Our target is a TfoX N-terminal domain-containing protein, with this sequence: MAINEKIAERVRKALTKQKEVEEKKMFGGLCFMVNGKMCICVRDQELMFRIDPKDYESVLEKKKARPMIHNGNLMKGFVFVNVEELKSEKEFEYWIGLALDYNKSAKAAPKKKTTKRRVPAPKKKVKRK

Our binder is a nanobody, which starts out as: DVQLVESGGGLVQAGGSLRLSCAASGFTSSNYYEYWGRQAPGKGREWVSFIRVRRGFTAYASSVKGRFTISRDNAKNTLYLQMNNLKPEDTALYYCAKVPISAPSDSPVSWGQGTQVTVSS

Predicted structure:
């Protein structure tokens, strides 16, 4: 699978303020794992964003994005956006923002582990005192 | 029930053209994403082309962009794939699917039985 290296570098720069960012090859591209969860995946002609499933229908109605199907099943909350739609910095920041917003709220879910035990805080709980 | 029937496949020489059709019934709304996928022998299924019915938004896999055109006849509830400048690498079983925007996560996608396209060199 080809990877759009120019866009990958844009994403990498957009994520510089995140604490834990790993890059892994998965979903046919270069995926950026933020705090242990897949956040954004870069392919040759499109990016996949993981967004809040509650926003999914609204986003698909308003934006030029396509749903993700994986192993024959619909993966709600995952959308693909063509790189041409991301030439605008406004659109790029919109999508990055949606993905990062969901990443913050979702990271308590299926982490295997090693993570957070010091973390039951209500608001900014990512760090404990 | 939802039914999808693909047709229009066949044997064609490289450089040739085919037009695939996908007739759909049992769908009640135009709030769907519709697309073509394909599966070559020994390979996984790959998406080919995609259309959002209401907005007319289309997208193509990089391997077919510029050669394939997806379209729809709303009156006939039929999805089309015009395939031009066919290559041997396009040989595959081609499927259509409809994916409702409101479907629950992990919903299985329904595909038709497929129509075979074979491109000889």
């Amino acid at each position: 699978m080809a990877i759009n290296e120019k866009i990958a570098e844009r994403v990498r720069k957009a994520l510089t303020k995140q604490k834990e960012v790993e890059e892994k090859k998965m979903f046919g591209g270069l995926c950026f794992m933020v705090n242990g969860k897949m956040c954004i995946c870069v392919r040759d002609q499109e990016l996949m964003f993981r967004i809040d499933p509650k926003d999914y229908e609204s986003v698909l109605e308003k934006k030029k994005a396509r749903p993700m199907i994986h192993n024959g099943n619909l993966m709600k909350g995952f959308v693909f956006v063509n790189v041409e739609e991301l030439k605008s910095e406004k659109e790029f920041e919109y999508w990055i923002g949606l993905a990062l917003d969901y990443n913050k709220s979702a990271k308590a879910a299926p982490k295997k582990k090693t993570t957070k035990r010091r973390v039951p805080a209500p608001k900014k709980k990512v760090k404990r005192k | 029930d939802v039914q999808l029937v693909e047709s229009g496949g066949g044997l064609v020489q490289a450089g040739g053209s085919l037009r695939l059709s996908c007739a759909a019934s049992g769908f009640t709304s135009s709030n769907y994403y519709e697309y073509w996928g394909r599966q070559a022998p020994g390979k996984g299924r790959e998406w080919v082309s995609f259309i959002r019915v209401r907005r007319g938004f289309t997208a193509y896999a990089s391997s077919v962009k510029g050669r394939f055109t997806i379209s729809r006849d709303n009156a006939k509830n039929t999805l089309y794939l015009q395939m031009n400048n066919l290559k041997p690498e396009d040989t595959a079983l081609y499927y259509c699917a409809k994916v409702p925007i409101s479907a629950p996560s992990d919903s299985p996608v329904s595909w038709g039985q497929g129509t075979q396209v074979t491109v000889s060199s």

Every structure and outcome I describe is a computed prediction of the interface, not a measurement.

The first mutant carries R54L and R55E in the binder's CDR2, numbering straight along the chain. Arg54 has no settled partner, while Arg55 hydrogen-bonds to the backbone of target Glu61. The model's output for this pair is impaired binding, so the starting design remains our template. No reliable pose emerges, but I suspect that removing positive charges and adding a carboxylate suits a loop beside a target glutamate poorly.

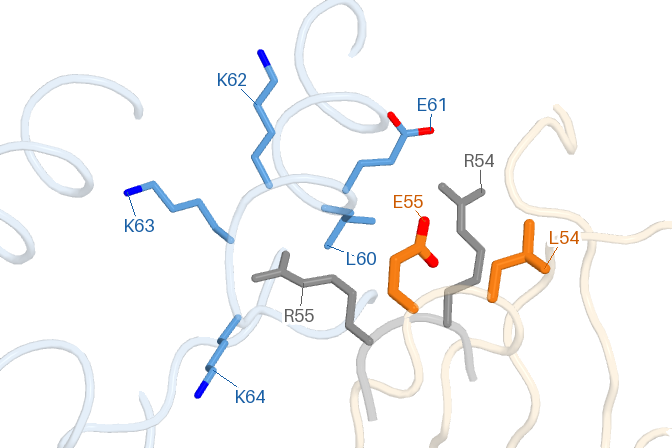
R54L and R55E near target Leu60 through Lys64, with old side chains gray, new ones orange and target residues blue. The close-ups each come from a single predicted structure, whose polar contacts are dashed; only those that persist from model to model count as bonds in the text.

Next come R52S in CDR2 and D106G in CDR3. Arg52 forms a salt bridge with target Glu61 and a hydrogen bond to the backbone of target Leu60. Asp106 pairs backbone to backbone with target Leu74. Introducing these replacements is predicted to raise binding, and this mutant becomes the template. Ser52 finds no regular partner, and Gly106 keeps the backbone bond, which needs no side chain. The contacts don't explain the gain, but that salt bridge appears dispensable.

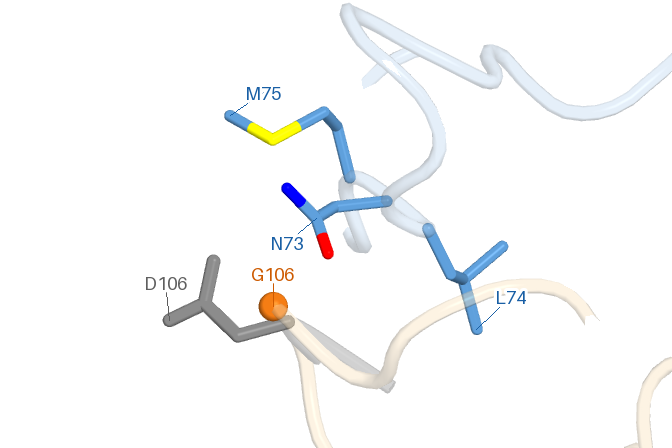
D106G beside target Asn73, Leu74 and Met75.

Now take V99I and I101V, both in CDR3. Val99 rests on target Leu74, while Ile101 lies against target Glu57 and bonds through its backbone to target Lys76. The binder with this pair is a stronger predicted hit than the template, so we carry both forward. Ile99 reaches target Ile69 as well as Leu74, Val101 keeps the old contacts, and binder Tyr35 gains a hydrogen bond to the backbone of target Pro67. Fuller hydrophobic packing is a plausible reason, though I can't credit either replacement alone.

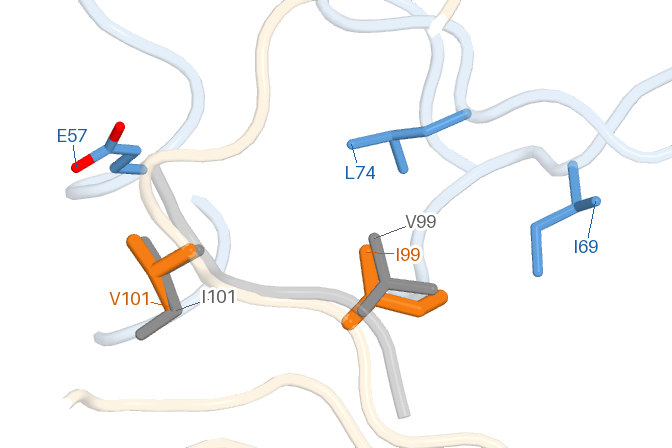
V99I and I101V with target Glu57, Ile69 and Leu74.

Staying in CDR3, we have I99M and S105W. Ile99 sits against target Ile69 and Leu74, and Ser105 nestles against target Lys76, hydrogen-bonding to its backbone. If I had to sum up the prediction in a word, it'd be worse, and by a wide margin. The model can't place this mutant with confidence. Tryptophan may be too bulky for the serine's spot, or flexible methionine may pack less well than branched isoleucine.

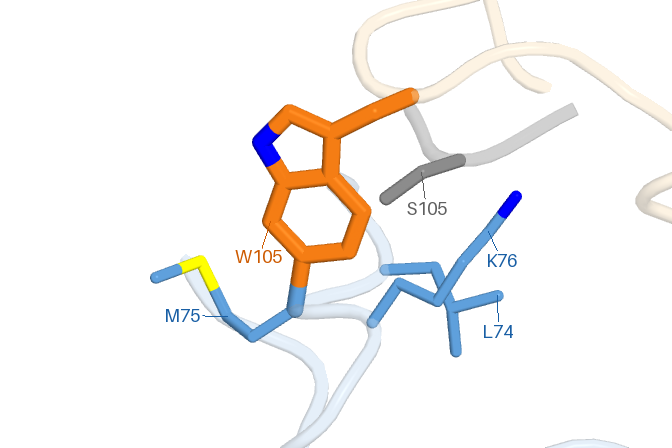
S105W beside target Leu74, Met75 and Lys76.

Another CDR3 mutant combines S105M and S107N. Ser105, again, bonds to the backbone of target Lys76, and Ser107 pairs its backbone with that of target Leu74. The model says this greatly weakens the interface relative to the template. Asn107 preserves the backbone pairing, and Met105 still touches target Lys76 but loses the hydrogen bond. My inference is that the serine hydroxyl supplies something a nonpolar side chain cannot.

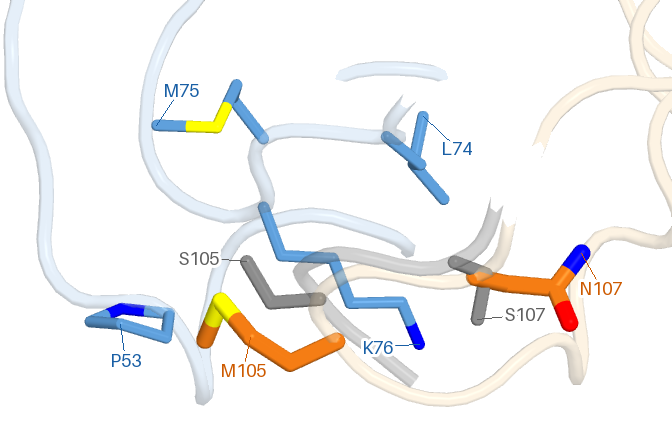
S105M and S107N with target Pro53, Leu74, Met75 and Lys76.

What about Y33W in CDR1, with P104I in CDR3? Tyr33 leans on target Leu60 and Pro67, and Pro104 only grazes target Leu74. With these replacements, predicted affinity stays about where it was, and we keep the template. Trp33 adds target Tyr56 and Leu74 to its neighbours, while Ile104 remains at the fringe. So a larger ring seems to fit, but extra contact need not bring a gain.

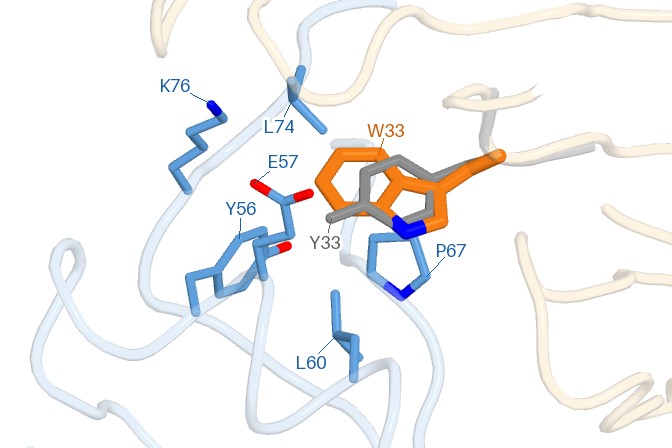
Y33W among target Tyr56, Leu60, Pro67 and Leu74.

Consider F50L in CDR2 and S102R in CDR3. Phe50 lies across target Arg66 and Pro67, whereas Ser102 just brushes target Glu57 and Lys76. Here the model returns poorer binding than for the template. Arg102 makes a salt bridge with target Glu57, and binder Tyr33 and Arg55 gain contacts too. But Leu50 and binder Tyr35 both lose target Pro67, and binder Ile99 comes off target Leu74. The lost packing probably outweighs the new charge pair.

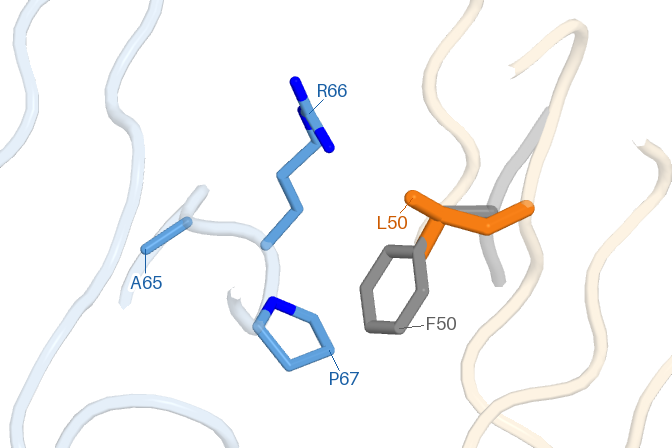
F50L beside target Ala65, Arg66 and Pro67.

Then there is Y35D in CDR1, with A103E in CDR3. Tyr35 covers target Pro67 and Ile69, and hydrogen-bonds to the target's Arg66 and Pro67 backbone. Ala103 bonds through its own backbone to target Lys76. Introducing the two acids is expected to lower binding sharply, so neither is kept. The binder adopts a different pose, with Asp35 salt-bridged to target Lys76 and Glu103 hardly reaching target Lys107. Losing the tyrosine may remove an anchor for the original arrangement.

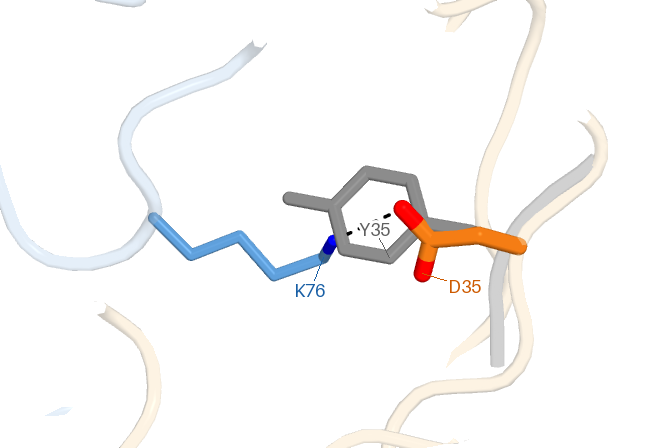
Y35D with target Lys76, the old binder laid onto the new pose.

Our next mutant has F50V in CDR2 and S107F in CDR3. Phe50 contacts target Arg66 and Pro67, and Ser107 has its backbone bond to target Leu74. This binder is predicted to be a far weaker hit than the template. Phe107 keeps that bond and adds packing on the leucine, but Val50 falls short of target Pro67. Despite some new contacts elsewhere, binder Val101 and Ala103 lose their backbone bonds to target Lys76. Perhaps valine leaves a gap while the new ring nudges CDR3 out of place.

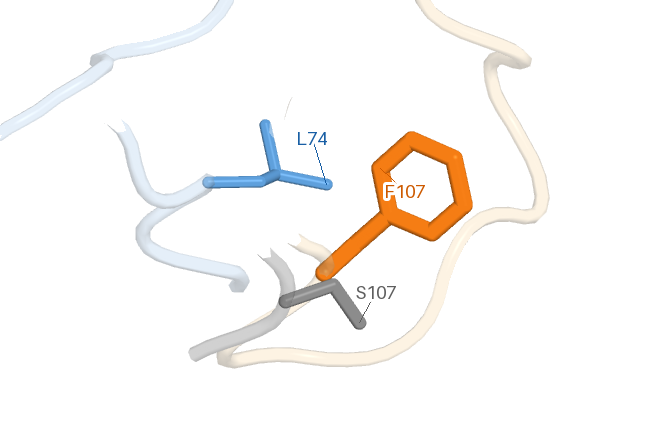
S107F beside target Leu74.

Now to S105G and V109T, both in CDR3. Ser105 holds target Lys76. Val109 fits against target Ile69, Gly72 and Asn73, sharing a backbone hydrogen bond with that glycine. My short verdict on this prediction is much worse, and the template stands. Both new residues merely skim the target. Binder Arg55 gains contact with target Glu61, but binder Arg54 loses its salt bridge there, and binder Tyr35 lets go of target Pro67. Glycine has no hydroxyl, and threonine puts one where a methyl group was, so either could loosen the loop's grip.

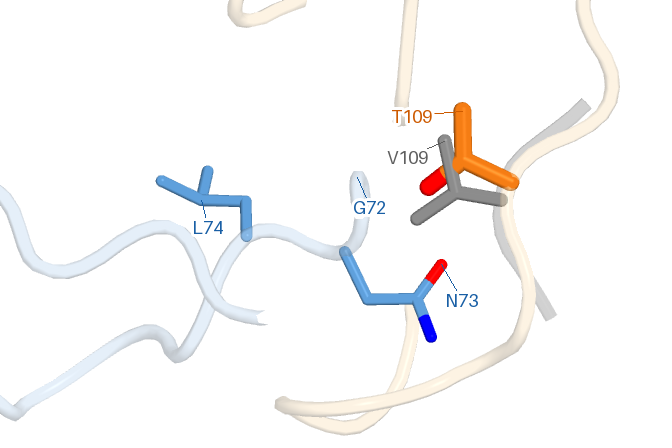
V109T with target Gly72, Asn73 and Leu74, the old binder laid onto the new pose.

Let's turn to F57D in CDR2 and P108Y in CDR3. Phe57 rests on target Lys64 and Ala65, and Pro108 has only glancing contact with target Gly72 and Asn73. According to the model, the interface becomes far weaker than the template's. Asp57 touches the lysine without forming a salt bridge and loses the alanine, while Tyr108 settles on target Gly72. Binder Tyr35 also loses packing on target Pro67, and binder Val101 its bond to target Lys76. An unpaired carboxylate may be costly, or the added ring may disturb CDR3.

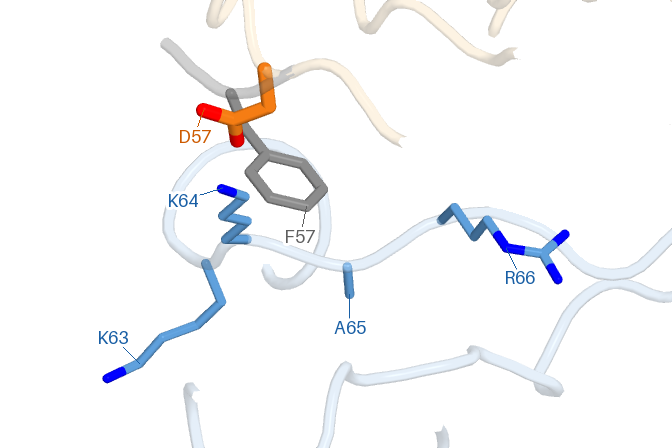
F57D alongside target Lys63, Lys64, Ala65 and Arg66.

In the same loops, take F50D and P108E. Phe50 is the ring over target Arg66 and Pro67, and Pro108 sits loosely by target Gly72 and Asn73. With this pair, computed affinity falls steeply, and we keep neither. There is no trustworthy pose to inspect. You might expect aspartate to welcome a nearby arginine, but my guess is that this spot needs a broad nonpolar face.

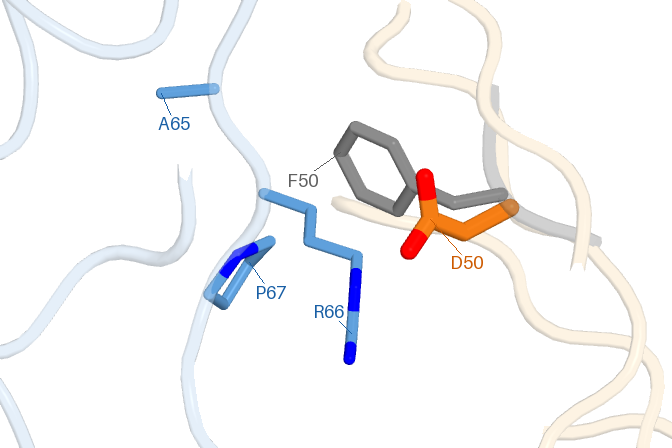
F50D with target Ala65, Arg66 and Pro67, the mutant laid onto the template's pose.

Back in CDR3, we have V101K and V109L. Val101 touches target Glu57 and bonds through its backbone to target Lys76, while Val109 sits among target Ile69, Gly72 and Asn73. The model reports reduced binding, leaving the template unchanged. Both positions keep their backbone bonds. Lys101 trades its packing for a salt bridge with target Glu61, and Leu109 loses target Asn73. Compact valines may simply fit these spaces better.

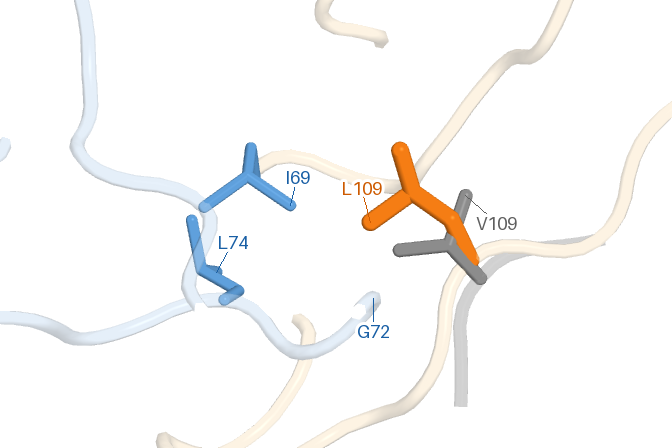
V109L with target Ile69, Gly72 and Leu74, the old binder laid onto the new pose.

Over in CDR2 are V53A and F57T. Val53 has no lasting contact with the target, and Phe57 lies on target Lys64 and Ala65. Introducing these smaller residues is predicted to raise binding greatly, and we have a new template. Thr57 still touches the lysine and now hydrogen-bonds to the backbone of target Glu61. Binder Ser52 and the backbone of Ala53 also bond to that glutamate, and binder Phe50 reaches target Leu60. Binder Tyr33, Ile99 and Val109 each give up some packing. I infer that the slimmer loop settles closer around the glutamate, though the two replacements can't be separated.

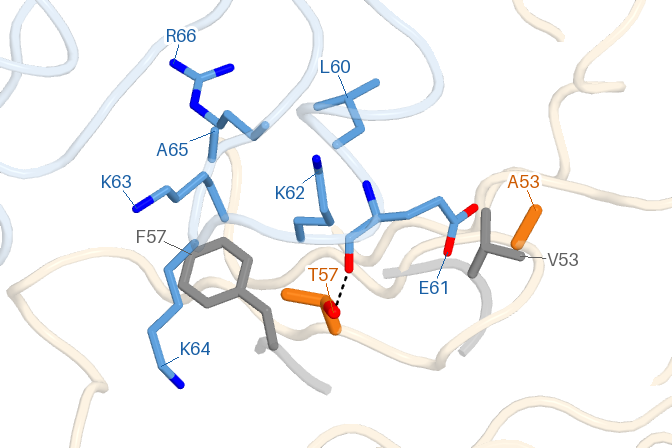
V53A and F57T along the target stretch from Leu60 to Arg66.

Also in CDR2, consider F50H and T57K. Phe50 now spans target Leu60, Arg66 and Pro67, and Thr57 engages the target's Glu61 backbone and Lys64. The model says this pair badly weakens the interface, so it is dropped. His50 keeps only the arginine. Lys57 loses the hydrogen bond and lies against target Lys62 and Lys63, and the packing of binder Tyr33, Tyr35 and Ala59 shifts. Repulsion among lysines and a smaller, more polar ring could both contribute.

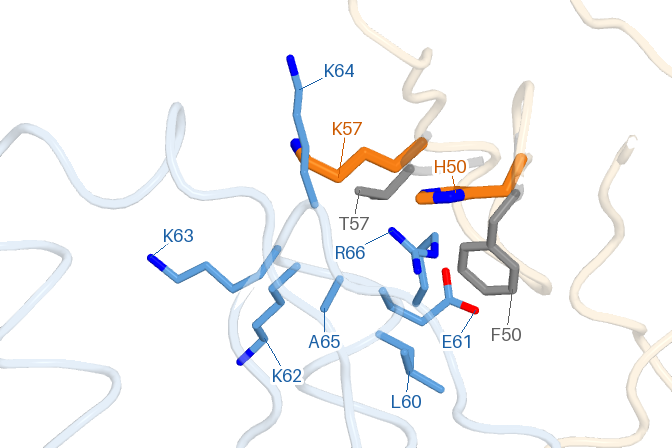
F50H and T57K along the target stretch from Leu60 to Arg66.

The best design overall therefore carries R52S, V53A, F57T, V99I, I101V and D106G, and is predicted to bind far better than the starting nanobody. Here is its sequence: DVQLVESGGGLVQAGGSLRLSCAASGFTSSNYYEYWGRQAPGKGREWVSFISARRGTTAYASSVKGRFTISRDNAKNTLYLQMNNLKPEDTALYYCAKIPVSAPSGSPVSWGQGTQVTVSS

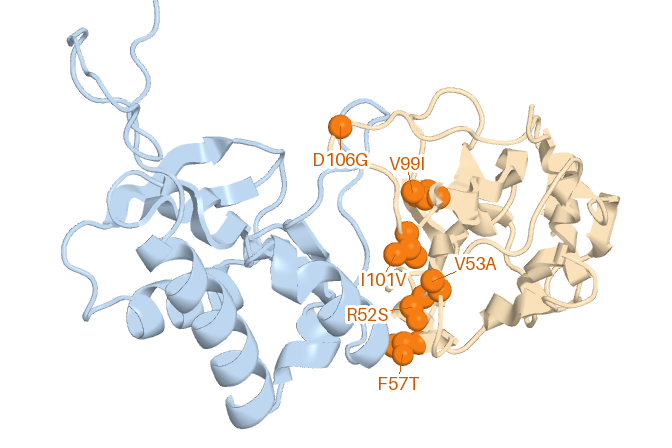
The whole final complex, with the target pale blue, the binder pale orange and side chains that differ from the start as orange spheres.

So what does this target want? The final interface is modelled with confidence, but the replacements came in pairs, so preferences at single positions are inferences. The predictions favor aromatic rings at binder positions 33, 35 and 50, covering target Leu60, Arg66, Pro67 and Ile69. Tryptophan seems tolerated at 33, while every mutant that gives up Phe50 or Tyr35 fares worse. In CDR2 they favor small residues, Ser52, Ala53 and Thr57, hydrogen-bonding to target Glu61, with binder Arg54 and Arg55 retained close by. The framework adds support, with Trp47 on target Arg66 and Lys65 paired with target Glu84 and Glu85.

In CDR3, they favor branched nonpolar side chains at Ile99, Val101 and Val109. They also favor small residues at Ala103, Ser105, Gly106 and Ser107, which hold target Leu74 and Lys76 largely through backbone hydrogen bonds. They argue against acids in place of the binder's aromatic rings, either charge at 57, bulk at 105 or 107, and giving up snug packing in exchange for a new salt bridge.